# Editing a minibinder against a Rhodobacterales heat shock protein

The target is a heat shock protein from Rhodobacterales, possibly a single domain of it, and the binder is a 66-residue miniprotein. All structures and binding effects here are computed, and none has been tested experimentally.

Target sequence: MSDSPAQIRLDKWLWHARFFKTRTLSAKTVSGGHVRVNGTKVGKPAHKVGVGDTLTFAQGRDIRVVRVVAPGERRGPAPEAQQLYDDLTPIKDSVPRSPRYEGKGRPDKKERRQIQLFKSGPLE

Starting binder: QEEDGEEEDEEEKEMMREFLSNARAQIDYIERQGPENAQIKRYIKDFAEDMKRDFLEKMAKKKKQQ

The two are predicted to dock like this:
């Protein structure tokens, strides 16, 4: 037993693992430069990945880090998809999230100071 | 036309702020876990810096085009 598909297209794998709803969205995410393989940005959706490769990409507002465990044979239900990778994504604090108490109007809260640097930078 | 761009820019800025805030929280979590996850920290840090750089270039390009 020496013949096995060790590699799979990056866009197809992301879709098999259910990180993106469609192959097209997967491919666009890769071609947009939003996926890294072993720390290197990949722009080709057809780029091959295999067992042991670590992928870094955005999903919603979070950065995901996953290690490929299997190429997968299809896009199956979520439990099957979860077996295709080890989830290395650091969980933001498991402390119960208080709903952010959001005032209306312009945000002038101190918890935003670091992110607001680009607002006060040369773009002003 | 500029007002439409301003409103969209503010929405994009807010999304990027949340993205970067989440990335920082992930990095802080890894740092509390100790050094054994240093490579994952680097992957996240490099990815977030790349996304931030691309965003800032996009915003600077819009400013120069007006």
């Amino acid at each position: 037993m020496s013949d096995s598909p060790a590699q799979i297209r990056l866009d197809k794998w992301l879709w098999h693992a259910r990180f993106f709803k469609t192959r097209t969205l997967s491919a666009k995410t890769v071609s947009g430069g939003h996926v890294r393989v072993n720390g290197t940005k990949v722009g080709k959706p057809a780029h091959k990945v295999g067992v042991g490769d670590t992928l870094t990409f955005a999903q919603g507002r979070d950065i995901r880090v996953v290690r490929v465990v299997a190429p997968g044979e299809r896009r199956g239900p979520a439990p099957e998809a979860q077996q295709l990778y080890d989830d290395l994504t650091p969980i933001k604090d498991s402390v119960p999230r208080s709903p952010r108490y959001e005032g209306k109007g312009r945000p002038d809260k101190k918890e935003r100071r670091q992110i607001q640097l680009f607002k006060s930078g040369p773009l002003e | 036309q500029e007002e439409d761009g301003e409103e969209e820019d503010e929405e994009e800025k807010e999304m990027m702020r949340e993205f970067l805030s989440n990335a920082r929280a992930q990095i802080d979590y890894i740092e509390r876990q100790g050094p054994e996850n240093a490579q994952i920290k680097r992957y996240i840090k490099d990815f977030a810096e790349d996304m931030k750089r691309d965003f800032l270039e996009k915003m600077a390009k819009k400013k120069k085009q007006q």

The binder lays two helices against the target's strands and adjoining loops. On helix 1, Glu18 pairs with target Arg61, Phe19 rests against target Ala58, Arg61 and Ile63, and Asn22 and Gln26 hydrogen-bond to the target backbone. On helix 2, Ile44 and Phe47 cover the strands around target Ile63, while Asp50 forms salt bridges with target Arg36 and Lys41.

Each mutant is compared with the baseline, the best design so far. Edited positions always belong to the binder.

## Mutant 1

With Ile30 to Arg, Phe47 to Leu and Lys63 to Tyr, the predicted binding outlook is negative. The smaller Leu47 loses touch with target Arg36 and Ala58. Arg30 trades a contact with target Pro90 for a hydrogen bond to the backbone of target Leu88, and Tyr63 lies outside the interface. The binder also moves, breaking Gln26's bond to the backbone of target Ile63, which may contribute.

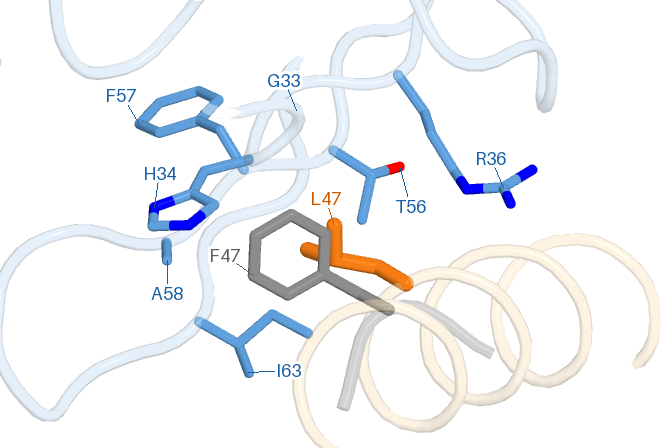
Phe47 to Leu, with the old side chain gray, the new one orange, and target residues including His34, Thr56 and Ile63 blue. In every panel, a dashed line is a polar contact in that particular model; only those that persist from model to model count as bonds in the text.

## Mutant 2

Under Glu14 to Ala, Ser21 to Ala and Phe47 to His, predicted binding is preserved. Neither alanine reaches the target. His47 keeps most of the phenylalanine's neighbors and hydrogen-bonds to the backbone of target His34, suggesting that a polar ring can serve here if it finds a partner. A tie leaves the baseline unchanged.

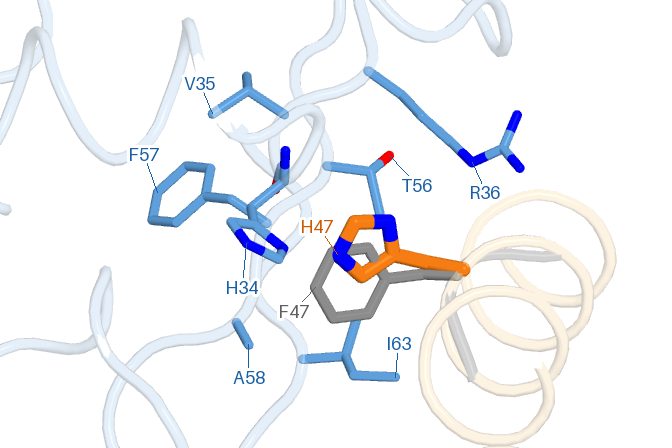
Phe47 to His among target His34, Arg36, Thr56 and Ile63.

## Mutant 3

Swapping Lys13 to Phe, Arg17 to Phe and Ile44 to Trp is expected to leave a weaker binder. Phe13 is away from the target, and Phe17 only grazes target Gln114. Trp44 adds contact with target Ile91 and bonds to the backbone of target Ile63, but the binder's Asn22 and Gln26 lose their backbone hydrogen bonds. The bulky ring may be displacing helix 1.

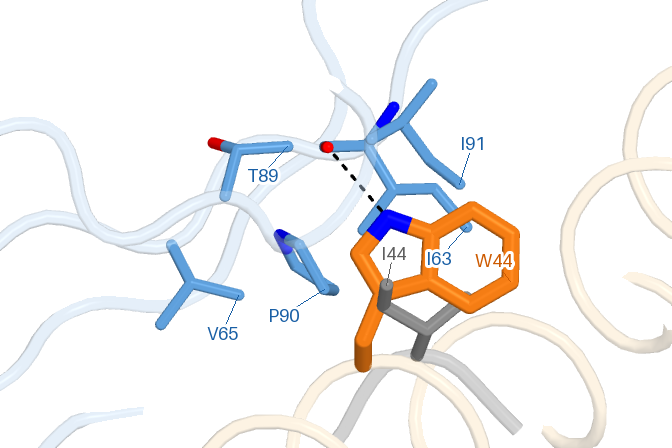
Ile44 to Trp beside target Ile63, Val65, Pro90 and Ile91.

## Mutant 4

When it comes to Glu10 to Arg, Glu18 to Arg and Ile44 to Leu, modeled binding stays about where it was. Leu44 meets target Ile63, Val65 and Pro90 just as isoleucine does, and Arg10 is off the interface. Arg18 replaces the salt bridge to target Arg61 with a like-charge encounter, so that bridge appears dispensable here.

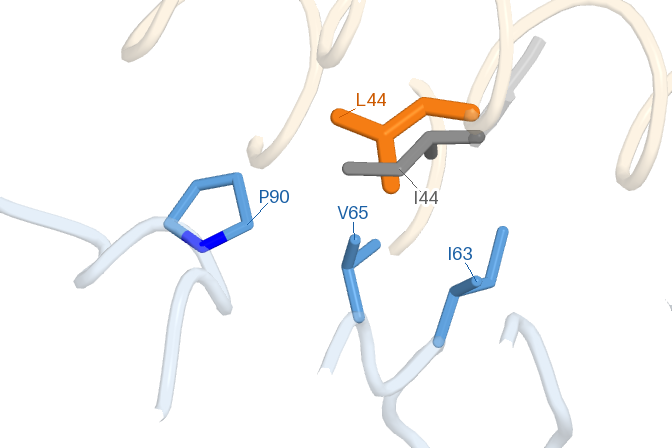
Ile44 to Leu against target Ile63, Val65 and Pro90.

## Mutant 5

For Tyr43 to Trp, Leu56 to Met and Ala60 to Asn, the computed outlook is neutral. Trp43 covers the same patch as tyrosine, target Asn38, Gly39 and Thr54, so the larger ring finds no new partner. The other two positions do not engage the target.

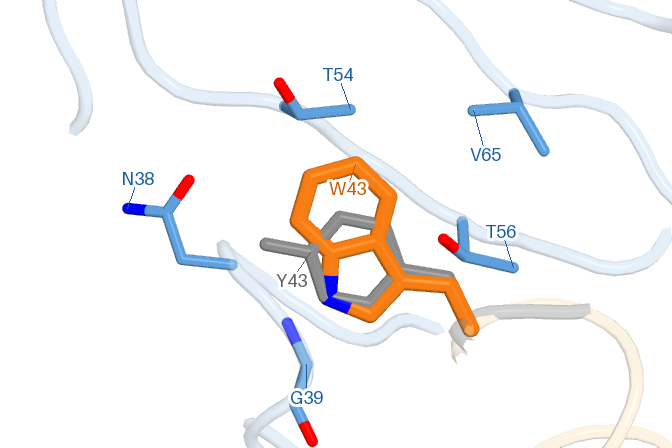
Tyr43 to Trp over target Asn38, Gly39 and Thr54.

## Mutant 6

Binding under Arg17 to Ile, Arg24 to Asn and Gln26 to Tyr is predicted to hold steady. Ile17 and Asn24 newly reach Leu117 and Pro122 in the target's tail. Tyr26 gives up the bond to the backbone of target Ile63 but forms one with target Asp62, perhaps an even exchange.

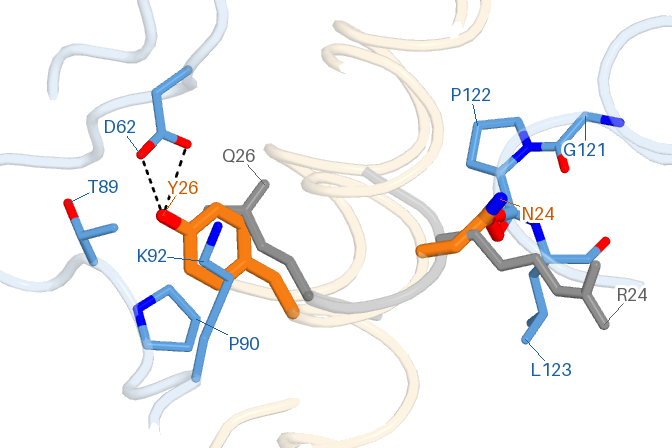
Gln26 to Tyr and Arg24 to Asn, with target Asp62, Pro90, Lys92 and Pro122.

## Mutant 7

Changing Lys13 to Arg, Glu18 to Arg and Ala23 to Phe should, by prediction, weaken binding. Arg13 makes no contact, and Arg18 forfeits its salt bridge, a loss tolerated in mutant 4. Suspicion therefore falls on Phe23, which fills the space beside target Arg61, Asp62 and Ile63. It may crowd its neighbors, since the binder's Phe19 leaves target Ile63 and its Asn22 loses the bond to target Arg61.

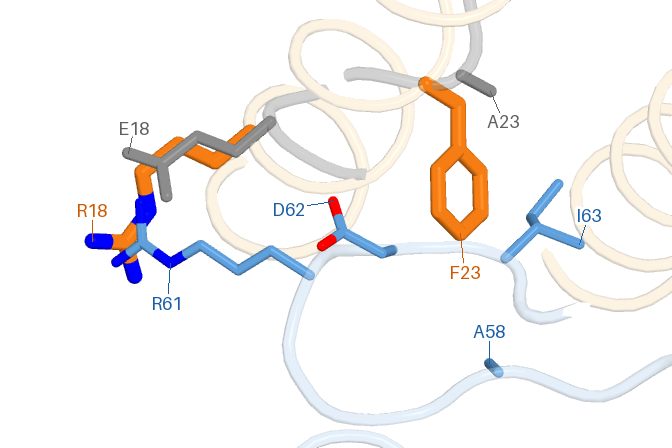
Glu18 to Arg and Ala23 to Phe near target Arg61, Asp62 and Ile63.

## Mutant 8

With Arg24 to Leu, Tyr29 to Trp and Leu56 to Tyr, predicted binding stays much the same. Leu24 joins target Leu117, Phe118 and Leu123, while Tyr56 stays clear. Trp29 keeps target Pro90 and Ile91 and adds a hydrogen bond to the proline's backbone. The contacts do not explain why these additions bring no gain.

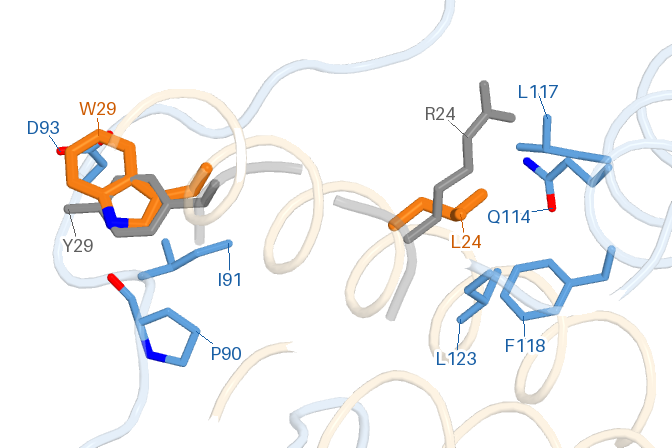
Tyr29 to Trp and Arg24 to Leu, with target Pro90, Ile91, Leu117 and Phe118.

## Mutant 9

For Phe19 to Leu, Asn22 to Val and Ala25 to Pro, the predicted outlook is strongly negative. Leu19 falls short of target Ile63, and Val22 cannot make asparagine's hydrogen bonds to target Arg61 and Asp62. Proline, lacking a backbone NH, may also distort helix 1. Any of these could be responsible.

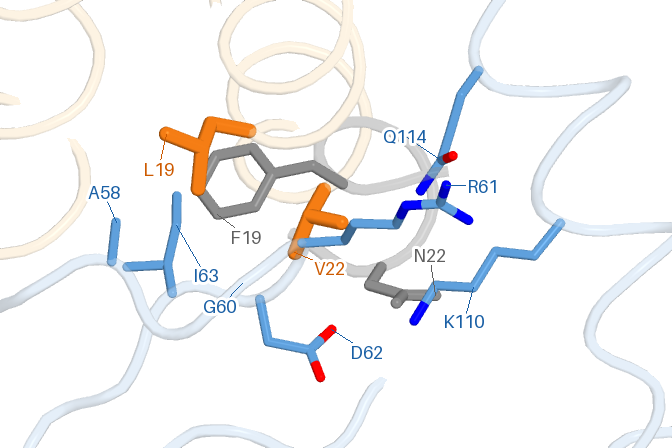
Phe19 to Leu and Asn22 to Val beside target Ala58, Arg61, Asp62 and Ile63.

## Mutant 10

Modeled binding under Phe19 to Met, Ser21 to Glu and Arg53 to Glu is preserved. Met19 lets go of target Ala58 but still reaches target Arg61 and Ile63, so a long, greasy side chain seems able to replace the ring. Glu21 makes no contact, and Glu53 removes a like-charge approach to target Lys41 without forming a salt bridge.

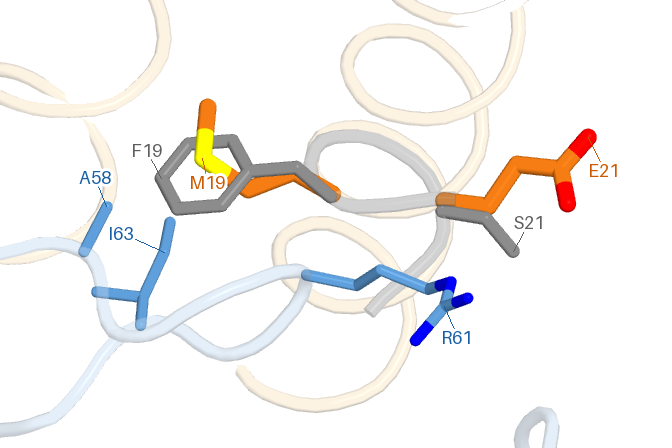
Phe19 to Met with target Ala58, Arg61 and Ile63.

## Mutant 11

Swapping Gln26 to Arg, Tyr43 to Trp and Met51 to Glu is expected to give a stronger binder. Arg26 keeps the bond to the backbone of target Ile63, forms a salt bridge with target Asp62 and hydrogen-bonds to target Thr89. Its guanidinium group can serve several acceptors at once, which may outweigh the nearby charge of target Arg64.

Glu51 turns a simple contact with target His34 into a hydrogen bond. Trp43 keeps tyrosine's partners, as in the neutral mutant 5, so the other two edits are likelier sources of the gain. All three enter the new baseline.

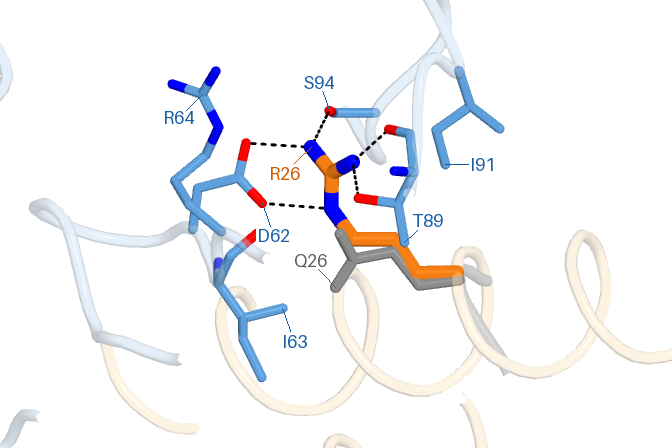
Gln26 to Arg among target Asp62, Ile63, Arg64 and Thr89.

## Mutant 12

As for Arg26 to Leu, Tyr29 to Leu and Trp43 to Gln, predicted binding gets worse. Leu26 touches target Thr89 but cannot sustain arginine's polar network. Leu29 exchanges target Ile91 for Lys92, and Gln43 only skims the strands, leaving target Asn38 and Gly39. Losses on both helices plausibly add up.

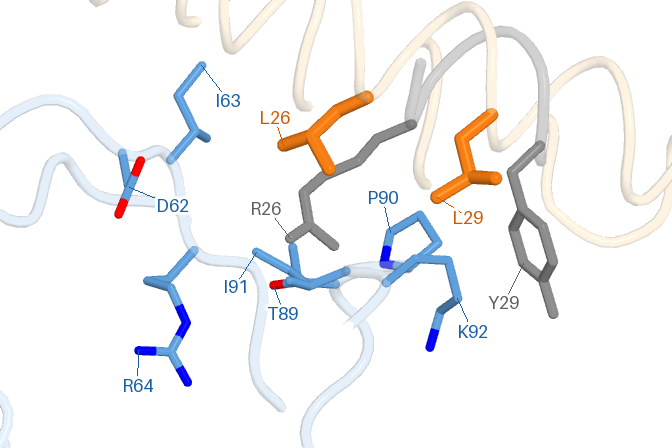
Arg26 to Leu and Tyr29 to Leu near target Asp62, Thr89, Pro90 and Lys92.

## Mutant 13

With Glu18 to Lys, Phe19 to His and Arg26 to Lys, the computed outlook is sharply negative. No reliable bound arrangement emerges, so only chemistry can guide us. Lys18 would bring positive charge toward target Arg61, His19 is more polar than phenylalanine, and Lys26 keeps arginine's charge without its broad hydrogen-bonding head.

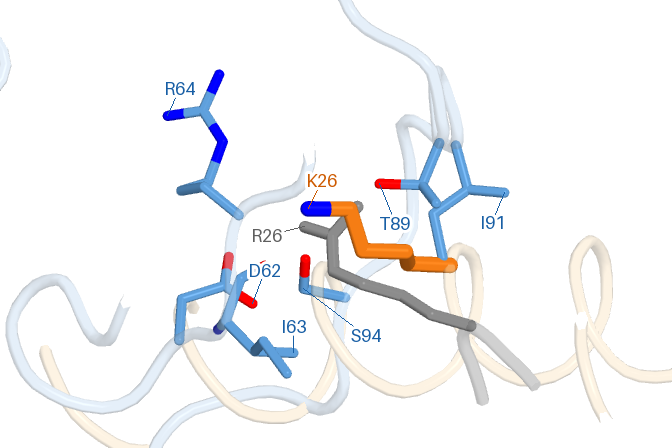
Arg26 to Lys, laid onto the baseline's pose, with target Asp62, Ile63 and Thr89.

## Mutant 14

Under Asp28 to Asn, Lys45 to Glu and Phe47 to Val, predicted binding is improved. Val47 releases target His34 and Ala58 but retains target Arg36, Thr56, Phe57 and Ile63. Asn28 makes no contact, and Glu45 merely brushes target Leu117, where lysine lay against target Leu123.

The binder resettles, bringing its Ala23 against target Ile63 and its Leu20 and Arg24 against target Phe118. Compact valine may permit this fit, though Leu47 came with a decline in mutant 1 and no edit is tested alone. All three carry forward into the baseline.

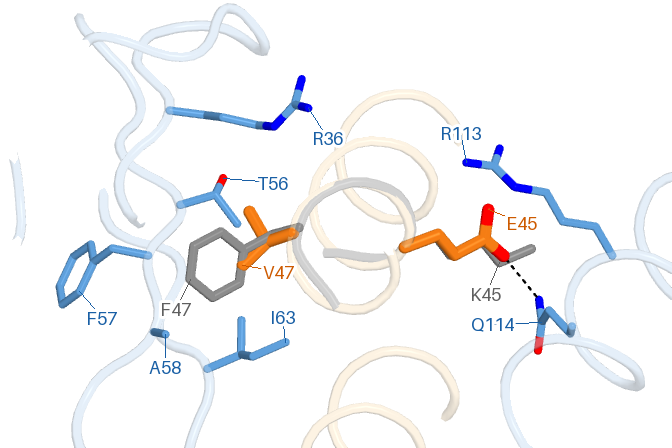
Phe47 to Val and Lys45 to Glu, with target Arg36, Thr56, Phe57 and Ile63.

## Mutant 15

Swapping Glu31 to Tyr, Lys41 to Thr and Val47 to Ser is predicted to leave a much weaker binder, with no dependable placement on the target. Of these positions, only 47 touches the target in the baseline. Small, polar serine would probably cover target Phe57 and Ile63 poorly.

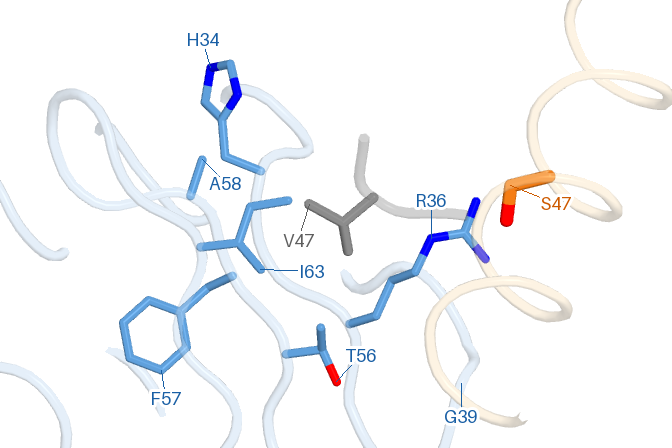
Val47 to Ser, laid onto the baseline's pose, with target Arg36, Thr56, Phe57 and Ile63.

## Mutant 16

When it comes to Val47 to Asn, Glu49 to Lys and Lys52 to Leu, modeled binding gets far worse, and the complex is too uncertain to read. Asn47 offers neither valine's nonpolar surface nor histidine's ring. Leu52 cannot keep lysine's hydrogen bond to the backbone of target Lys119, while position 49 has no contact to lose.

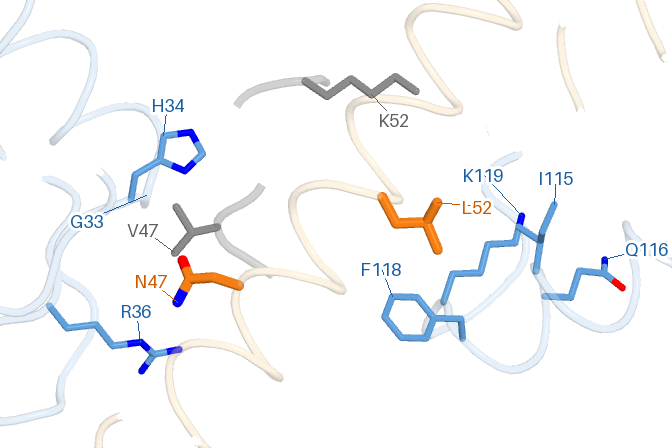
Val47 to Asn and Lys52 to Leu, with target His34, Arg36 and Lys119.

## Mutant 17

For Phe19 to Ser, Tyr29 to His and Asp46 to Leu, the predicted outlook is very poor. Ser19 retains only target Arg61, abandoning target Ala58, Asp62 and Ile63. His29 loses target Thr89, and Leu46 stays against target Arg36 without aspartate's complementary charge. The binder's Leu20, Asn22 and Ala23 also shed contacts, suggesting that helix 1 loosens without a large residue at 19.

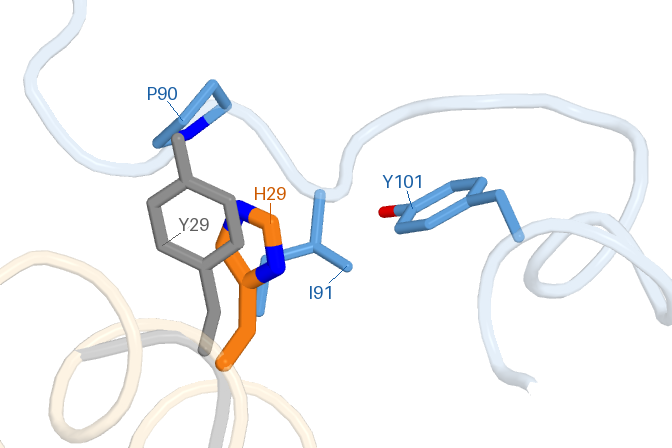
Tyr29 to His beside target Pro90 and Ile91.

## Mutant 18

Binding under Phe19 to Glu, Ile44 to Gln and Val47 to Tyr is predicted to be severely impaired, and no trustworthy complex forms. All three positions flank target Ile63 in the baseline. Glu19 and Gln44 would place polar groups on that hydrophobic surface, and Tyr47 may be too large for the resettled interface.

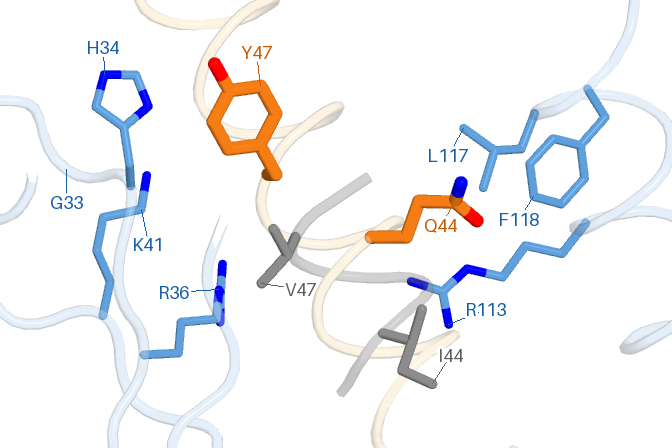
Val47 to Tyr and Ile44 to Gln, laid onto the baseline's pose, with target His34, Arg36 and Phe118.

## What the target wants

The best design is mutant 14, predicted to bind far better than the start, with a confidently modeled interface. It carries Gln26 to Arg, Asp28 to Asn, Tyr43 to Trp, Lys45 to Glu, Phe47 to Val and Met51 to Glu.

Final binder: QEEDGEEEDEEEKEMMREFLSNARARINYIERQGPENAQIKRWIEDVAEDEKRDFLEKMAKKKKQQ

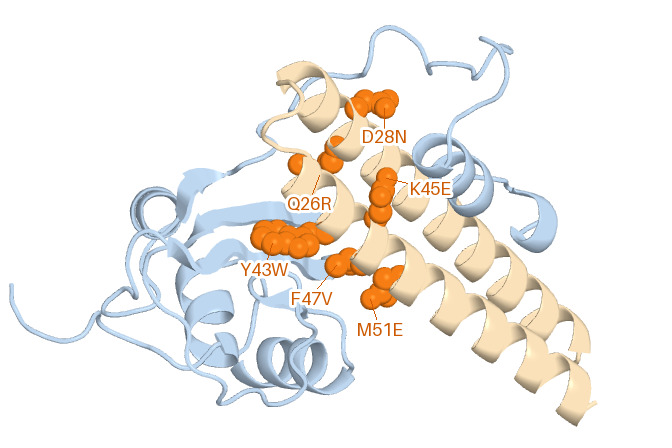
The final complex, with the target pale blue, the binder pale orange and the side chains that differ from the start as orange spheres.

Because edits come in groups, the lessons for single positions are inferences. The predictions favor a hydrophobic core around target Ile63: Phe or Met at binder position 19, Ile or Leu at 44, and a small residue at 23. At 47, Val appears in the best design, while Phe and His are comparable in the starting context.

Around that core, they favor binder Arg26 for target Asp62 and Thr89, Asn22 for the backbone of target Arg61, and Glu51 for target His34. Binder positions 29 and 43 suit Tyr or Trp. The binder's Asp50 pairs with target Arg36 and Lys41, though it is never varied. Extra contact with the target's tail does not by itself raise predicted binding.

The predictions argue against polar residues at binder position 19, Ser, Asn or Tyr at 47, Gln at 44, bulky rings at 23 or 44, Leu or Lys in place of Arg26, and proline within helix 1.